Editing an antibody Fv against Helicobacter pylori ClpS

The target was the ATP-dependent Clp protease adapter protein ClpS from Helicobacter pylori: MKMYNIPTPTMAQVIMVDDPITTTEFVISALRDFFDKSLEEAKALTSSIHRDGEGVCGVYPYDIARHRAAWVRDKAKALEFPLKLLVEEIK

The starting antibody Fv, numbered sequentially along each chain, was: VH: QVQLVQSGAEVKKPGASVKVSCKAFGYIFTGDYMHWVRQAPGQGLEWVGWINPDKGNTRYAQKFQGRVTMTRDTSISTAYMELSRLRSDDTAVYYCARADPYSIDQLISWGQGTMVTVSS VL: DIQMTQSPSSVSASVGDRVTIACQASQYVDDDINWYQQRPGKAPQLLIYKSSTLQSGVPSRFSGSGSGTDFTLTINSLQPEDFATYYCQQGYVFPMTFGGGTKLEIK

Backbone model:
């Protein structure tokens, strides 16, 4: 039944961009709470983001990636952090 | 006093490469992101990508991935964009534009533009 | 990618008129909308960021509004220097994308 094939979702990566205001504590907690990282994974990624200027938080179906990025941005915004997360489609 | 000064117009054949420079004045070059945006004649604006001059990390729009390279020389406060395997539809004015790290999507200062013409 | 649709594509108006330009995102972009003015033969200039905040040096006759997917730029009491092309741009997701532009012409 060709007409009933379930389409493969478009995948996207969420990229967190380093900035001089957002605290490491916030970044670690966001990575754990919204990107399913263990504490050690979150610490390592936080250091990598600071060292490299950015880092990939995870890969998800596009709509999920946007939703997770939006939640983190909302939490950051509430604390007056300028944290930026990008959602880039993987093609 | 912020000023971004770009290299001059270029005329290229299809298949060639072009490298456009953007020299920054009046701010700390490594403190802000540098974007590249192009505008084909009579058309709108199209984001090409960015470089963080401090760390050297780059992001490119997918349609340019594999053909564009953005670099910088921090000793002379200059950013570069190189576009390879040029096609006639790459004919455009190429702008550099800066954004501070608090608002990396906001293009607050722009260069004067570099016209790149690709014709056989 | 998020498509940005501007309307109208062009508008003719007189000095002193009020003009409203619309911008619609194909997906949610919060308030991460920036507006640029481009005079003929010149580079674009940032007018408004975060949907409604005027860039330094921009006259108060410019204003912006909207959140989510629907945004407007309003110019009150048009001046001769306001005849230009206006672009909206989302900065919410990668890649950043621009609207097709709205050309404002003198009547």
């Amino acid at each position: 039944m060709k007409m009933y094939n379930i389409p493969t979702p478009t995948m996207a990566q969420v990229i967190m961009v380093d900035d001089p205001i957002t605290t490491t504590e916030f970044v670690i907690s966001a990575l754990r709470d919204f990107f399913d990282k263990s504490l050690e994974e979150a610490k390592a990624l936080t250091s990598s983001i600071h060292r490299d200027g950015e880092g990939v938080c995870g890969v998800y179906p596009y709509d999920i990636a946007r939703h997770r990025a939006a939640w983190v941005r909302d939490k950051a915004k509430a604390l007056e952090f300028p944290l930026k997360l990008l959602v880039e489609e993987i093609k | 006093q912020v000023q971004l000064v770009q290299s001059g117009a270029e005329v290229k054949k299809p298949g060639a490469s072009v490298k456009v420079s953007c020299k920054a004045f009046g701010y700390i070059f490594t403190g802000d992101y540098m974007h590249w945006v192009r505008q084909a004649p009579g058309q709108g604006l199209e984001w090409v990508g960015w470089i963080n001059p401090d760390k050297g990390n780059t992001r490119y729009a997918q349609k340019f991935q594999g053909r564009v390279t953005m670099t910088r020389d921090t000793s002379i406060s200059t950013a570069y964009m190189e576009l390879s395997r040029l096609r006639s539809d790459d004919t455009a004015v190429y702008y550099c534009a800066r954004a501070d790290p608090y608002s990396i999507d906001q293009l607050i200062s722009w260069g004067q533009g570099t016209m790149v013409t690709v014709s056989s | 990618d998020i498509q940005m649709t501007q309307s109208p594509s062009s508008v003719s108006a007189s000095v002193g008129d009020r003009v409203t330009i619309a911008c619609q995102a194909s997906q949610y972009v919060d308030d991460d909308i920036n507006w640029y003015q481009q005079r003929p033969g010149k580079a674009p200039q940032l007018l408004i960021y975060k949907s409604s905040t005027l860039q330094s040096g921009v006259p108060s006759r410019f204003s912006g509004s909207g959140s989510g997917t629907d945004f407007t730029l309003t110019i009150n009491s048009l001046q001769p220097e306001d005849f230009a092309t206006y672009y909206c741009q989302q900065g919410y997701v990668f890649p950043m994308t621009f609207g097709g532009g709205t050309k404002l012409e003198i009547k």

All structures and binding changes described here came from computational modelling of the interface, and none was measured.

Round 1 tried heavy D105S in CDR-H3, and the variant's predicted binding matched that of the parent sequence. The aspartate had rested against target K84 and formed a salt bridge with it, whereas the short, neutral serine found no lasting partner. The pose shifted, and new contacts, such as heavy Y33 against target V17, may have offset the loss. The edit was not kept.

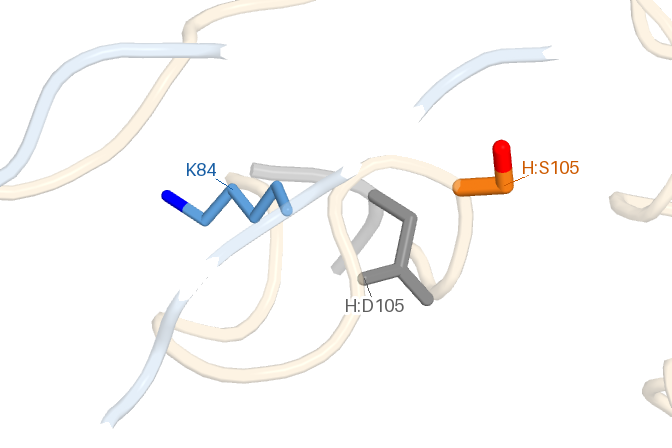
Heavy D105S beside target K84, with the old side chain in gray, the new one in orange and the target's residues in blue. The close-ups each come from a single predicted structure, whose polar contacts are dashed; some don't hold up in repeat predictions, and the text doesn't count them.

Round 2 introduced light V29Y in CDR-L1, under which the modelled interface became stronger. Both valine and tyrosine only grazed target R66, so direct contact did not explain the gain. The larger ring may instead have repositioned the loop's acidic residues against a basic patch: light D30 and D32 gained salt bridges to target R66 and K77, respectively, and light D31 settled against target R73. This variant became the parent sequence.

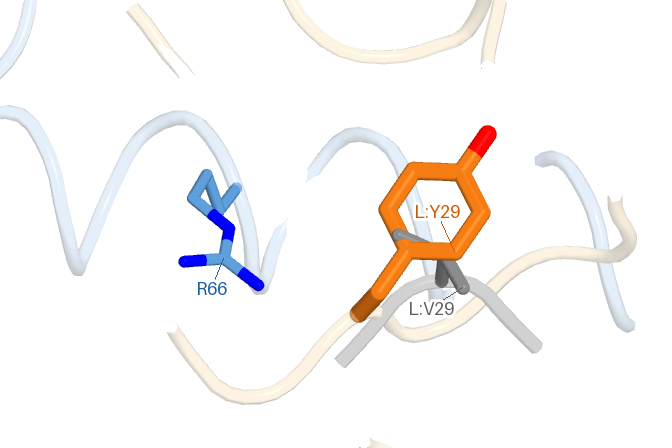
Light V29Y beside target R66.

Round 3 tested heavy D105G, which seemed not to matter for predicted binding. Glycine removed the side chain altogether, along with its packing and salt bridge at target K84, while heavy K55 gained a salt bridge to target D18. Together with the serine result, this suggested that the charge pair at target K84 was dispensable. The parent sequence stayed as it was.

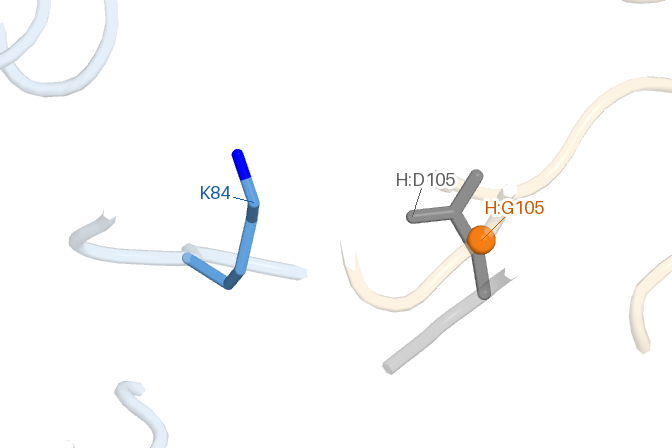
Heavy D105G beside target K84.

In round 4, the light D30G edit in CDR-L1 appeared to hurt predicted binding. The aspartate had made a salt bridge to target R66 and, through its backbone, a hydrogen bond to target R73. Glycine only brushed target A70 and R73, and light Q27 and Y92 lost hydrogen bonds too. Removing the charge or loosening the loop may have been costly in this sequence context, and the edit was dropped.

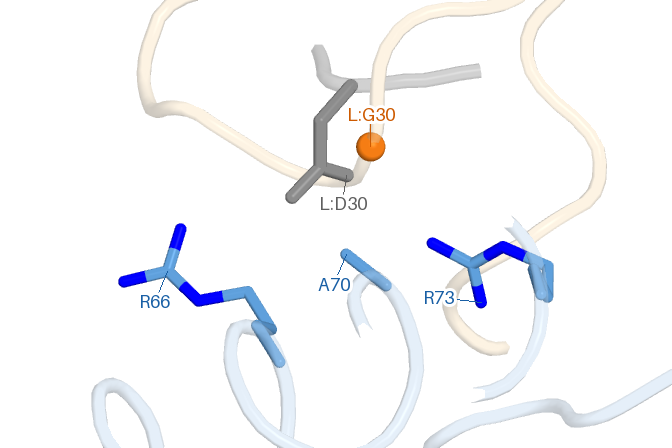
Light D30G with target R66, A70 and R73.

Round 5 combined heavy R59L/light F94R, which greatly destabilized the modelled complex. In CDR-H2, heavy R59 had formed salt bridges with target E54 and E88, which leucine could not do. In CDR-L3, light F94 had lain against target L86 and E88 and made a backbone hydrogen bond with target V87. The variant could not be placed reliably on the target, so its new contacts were unknown. Neither edit could be blamed separately, and both were discarded.

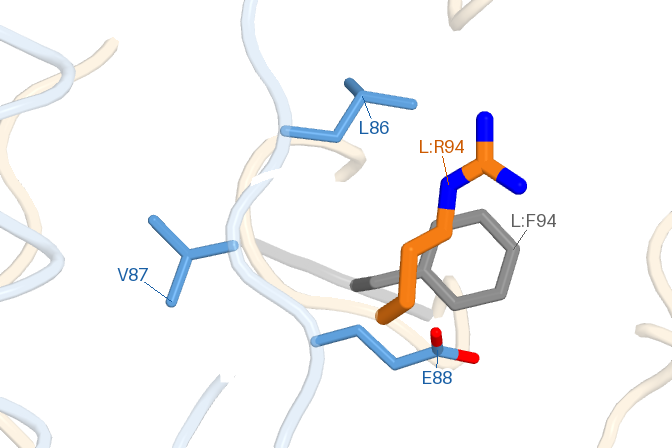
Light F94R with target L86, V87 and E88.

Round 6 made heavy N57S in CDR-H2, and the variant was predicted to bind about as well as the parent sequence. Asparagine had hydrogen-bonded to target E54, while the shorter serine just reached target D52. That bond apparently contributed little, perhaps because heavy R59 also engaged the same glutamate. The asparagine was retained.

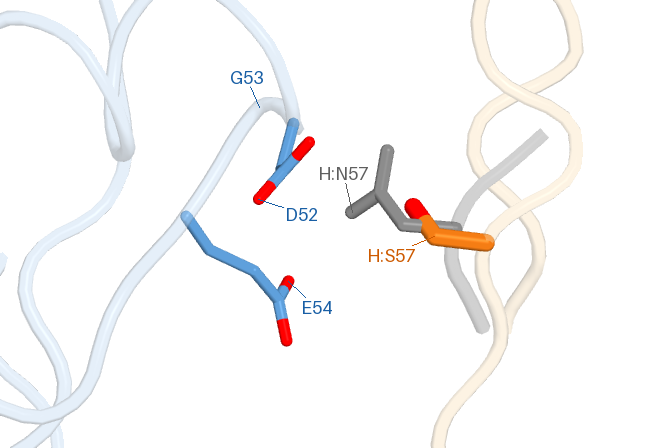
Heavy N57S with target D52, G53 and E54.

Under round 7's heavy K55H/light V93W, the predicted interface became far weaker. Heavy K55 in CDR-H2 had leaned on target R51 and D52, and light V93 in CDR-L3 on target Y62. No trustworthy arrangement emerged for the variant. Tryptophan may have been too bulky for the valine's space, or histidine may have lacked the lysine's reach and charge, but the pair could not distinguish these ideas. Neither edit went forward.

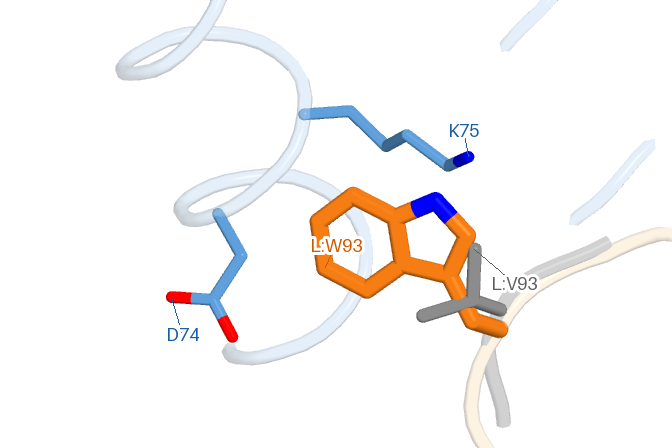
Light V93W with target D74 and K75, the old binder overlaid on the new pose.

Round 8 tried light Q27T in CDR-L1, and the prediction was that it harmed binding. Glutamine had hydrogen-bonded to target Y62 and R66 and rested against that tyrosine. Threonine kept only a faint touch on target Y62. It is polar too, but its short, branched side chain probably could not span the gap to the target helix. The glutamine stayed.

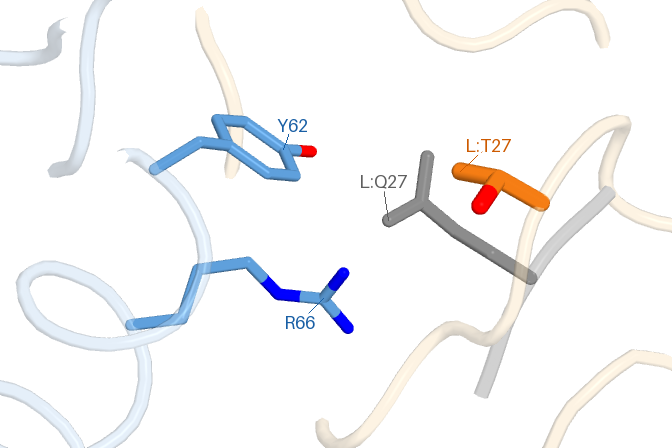
Light Q27T with target Y62 and R66.

In round 9, the heavy Y102L edit in CDR-H3 seemed to do nothing for computed binding. Tyrosine had packed against target I21 and P82. Leucine kept those contacts and added target D19 and P20, though heavy D105 lost its packing against target K84. These target loops apparently did not require an aromatic ring, and touching more of them brought no net benefit. The edit was set aside.

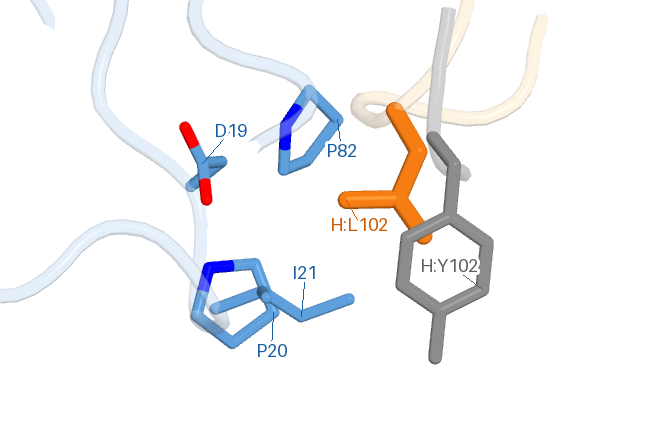
Heavy Y102L with target D19, P20, I21 and P82.

Round 10 tested light Y92Q in CDR-L3, which left the predicted stability of the complex essentially unchanged. Tyrosine had hydrogen-bonded to the backbone of target R66 and A70 and nestled against target A69, L85 and V87. Glutamine preserved only the backbone-to-backbone hydrogen bond with target V87. That bond may have been the important part, or new packing elsewhere, including light F94 against target I15, may have compensated. The parent sequence kept its tyrosine.

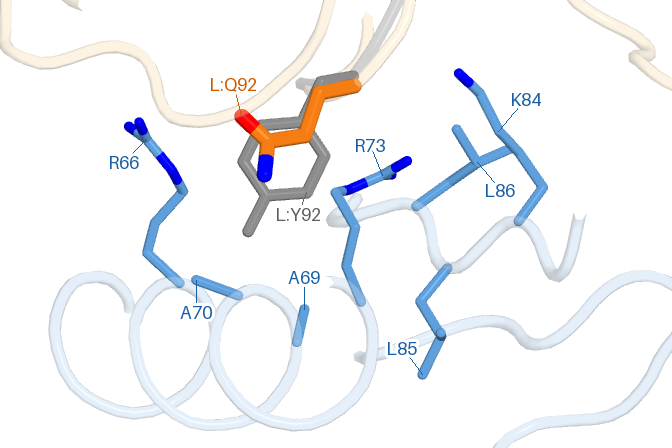
Light Y92Q with target R66, A69, A70, R73, K84, L85 and L86.

Round 11 introduced light G91F in CDR-L3, and the variant slightly outperformed the parent sequence in predicted binding. Glycine had scarcely met target K84 and L86. Phenylalanine covered target L86 and made a backbone hydrogen bond to target K84. A nonpolar ring against a leucine plausibly helped, while the loss of light Y92's packing against target L85 and V87 may have limited the gain. The edit was carried forward.

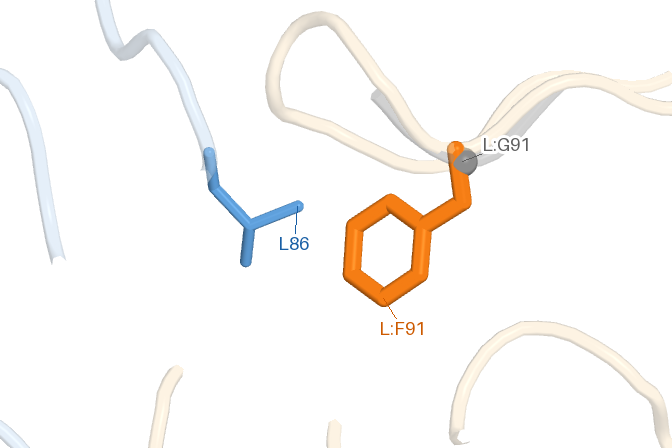
Light G91F beside target L86.

Under light F94L, round 12's edit in CDR-L3, the modelled interface became much stronger. Leucine kept the backbone hydrogen bond with target V87 and the packing against target E88, and added contact with target L86. Its smaller side chain may have fitted this strand better with light F91 now nearby. However, phenylalanine had also reached target L86 in earlier models, so the contacts did not fully explain so large a gain. The variant became the parent sequence.

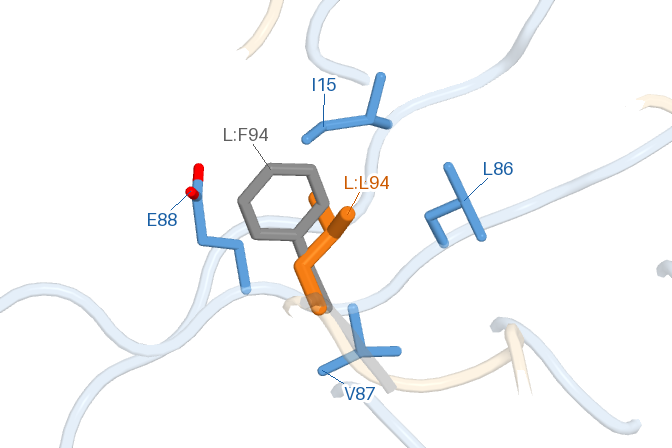
Light F94L with target I15, L86, V87 and E88.

Round 13 tried heavy P101R in CDR-H3, which appeared to make no difference to predicted binding. Proline had no consistent target contact in the parent sequence. Arginine lay against target D19 and P20 but formed no salt bridge with the aspartate, and light D32 lost its salt bridge to target K77. Gain and loss may have cancelled out, and the edit was not adopted.

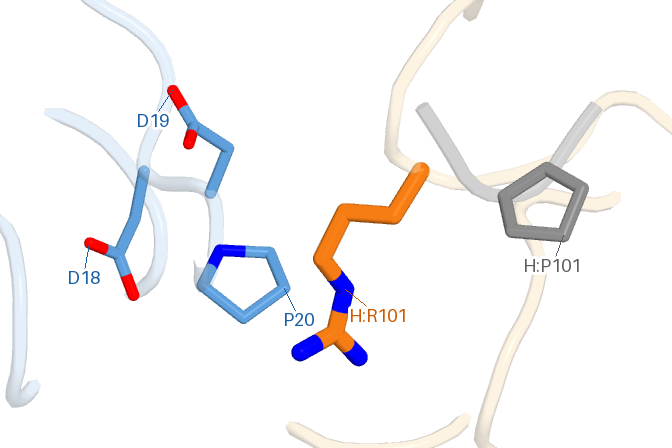
Heavy P101R with target D18, D19 and P20.

In round 14, the heavy Y102T/light Q55H edits seemed to help predicted binding. In CDR-H3, tyrosine had contacted target P20 and I21. The smaller threonine met target P20 and P82, and neighboring heavy P101 regained contact with target P20. Light position 55, in CDR-L2, made no lasting contact with either side chain. A closer fit of the heavy loop was a plausible cause, but neither edit was tested alone. Both entered the parent sequence.

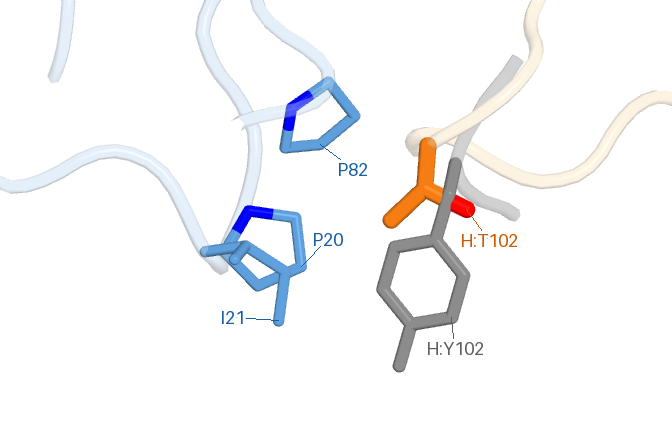
Heavy Y102T with target P20, I21 and P82.

Round 15 paired light Y29I/D30G in CDR-L1, leaving the modelled complex about as stable as before. The tyrosine's glancing contact with target R66 and the aspartate's backbone hydrogen bond to target R73 disappeared, and neither replacement engaged the target steadily. Light D30G alone had hurt in round 4, but by now the aspartate no longer bridged to target R66, so there may have been less to lose. The isoleucine or new contacts elsewhere could also have compensated. The pair was not kept.

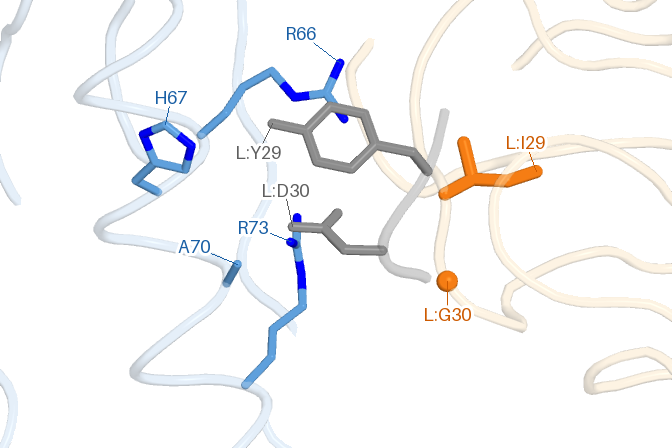
Light Y29I/D30G with target R66, H67, A70 and R73.

The best design was the one from round 14, carrying heavy Y102T and light V29Y/Q55H/G91F/F94L. It had a confidently modelled interface and was predicted to bind far better than the starting antibody.

Its sequence was: VH: QVQLVQSGAEVKKPGASVKVSCKAFGYIFTGDYMHWVRQAPGQGLEWVGWINPDKGNTRYAQKFQGRVTMTRDTSISTAYMELSRLRSDDTAVYYCARADPTSIDQLISWGQGTMVTVSS VL: DIQMTQSPSSVSASVGDRVTIACQASQYYDDDINWYQQRPGKAPQLLIYKSSTLHSGVPSRFSGSGSGTDFTLTINSLQPEDFATYYCQQFYVLPMTFGGGTKLEIK

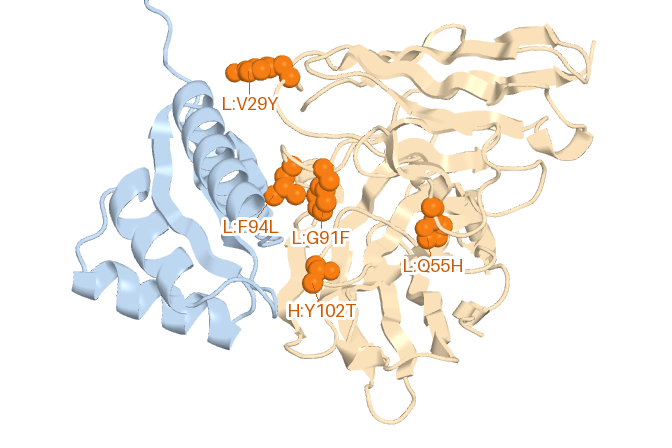
The whole final complex, with the target in pale blue, the binder in pale orange and the side chains that differ from the start as orange spheres.

Overall, the predictions favored a light CDR-L3 fitted along the target strand from K84 to E88. That meant phenylalanine at light 91 and leucine at light 94 against target L86, with backbone hydrogen bonds from light 92 and 94 to target V87. Along the target helix, they favored a long polar side chain at light 27 for target Y62 and R66, and tyrosine over valine at light 29, probably for an indirect effect. Aspartates at light 31 and 32 complemented target R73 and K77, though neither was edited.

On the heavy chain, the best model paired basic K55 and R59 with target D18, E54 and E88, placed nonpolar W50 and I104 around target V17, and set a compact T102 against target P20 and P82. Heavy 57, 101 and 105 and light 92 tolerated the substitutions tried. The predictions argued against shortening light Q27, against glycine at light 30 while that residue bridged to target R66, and most strongly against the pairs heavy R59L/light F94R and heavy K55H/light V93W, each of which removed a positive charge from CDR-H2 while putting a charged or bulky side chain into CDR-L3.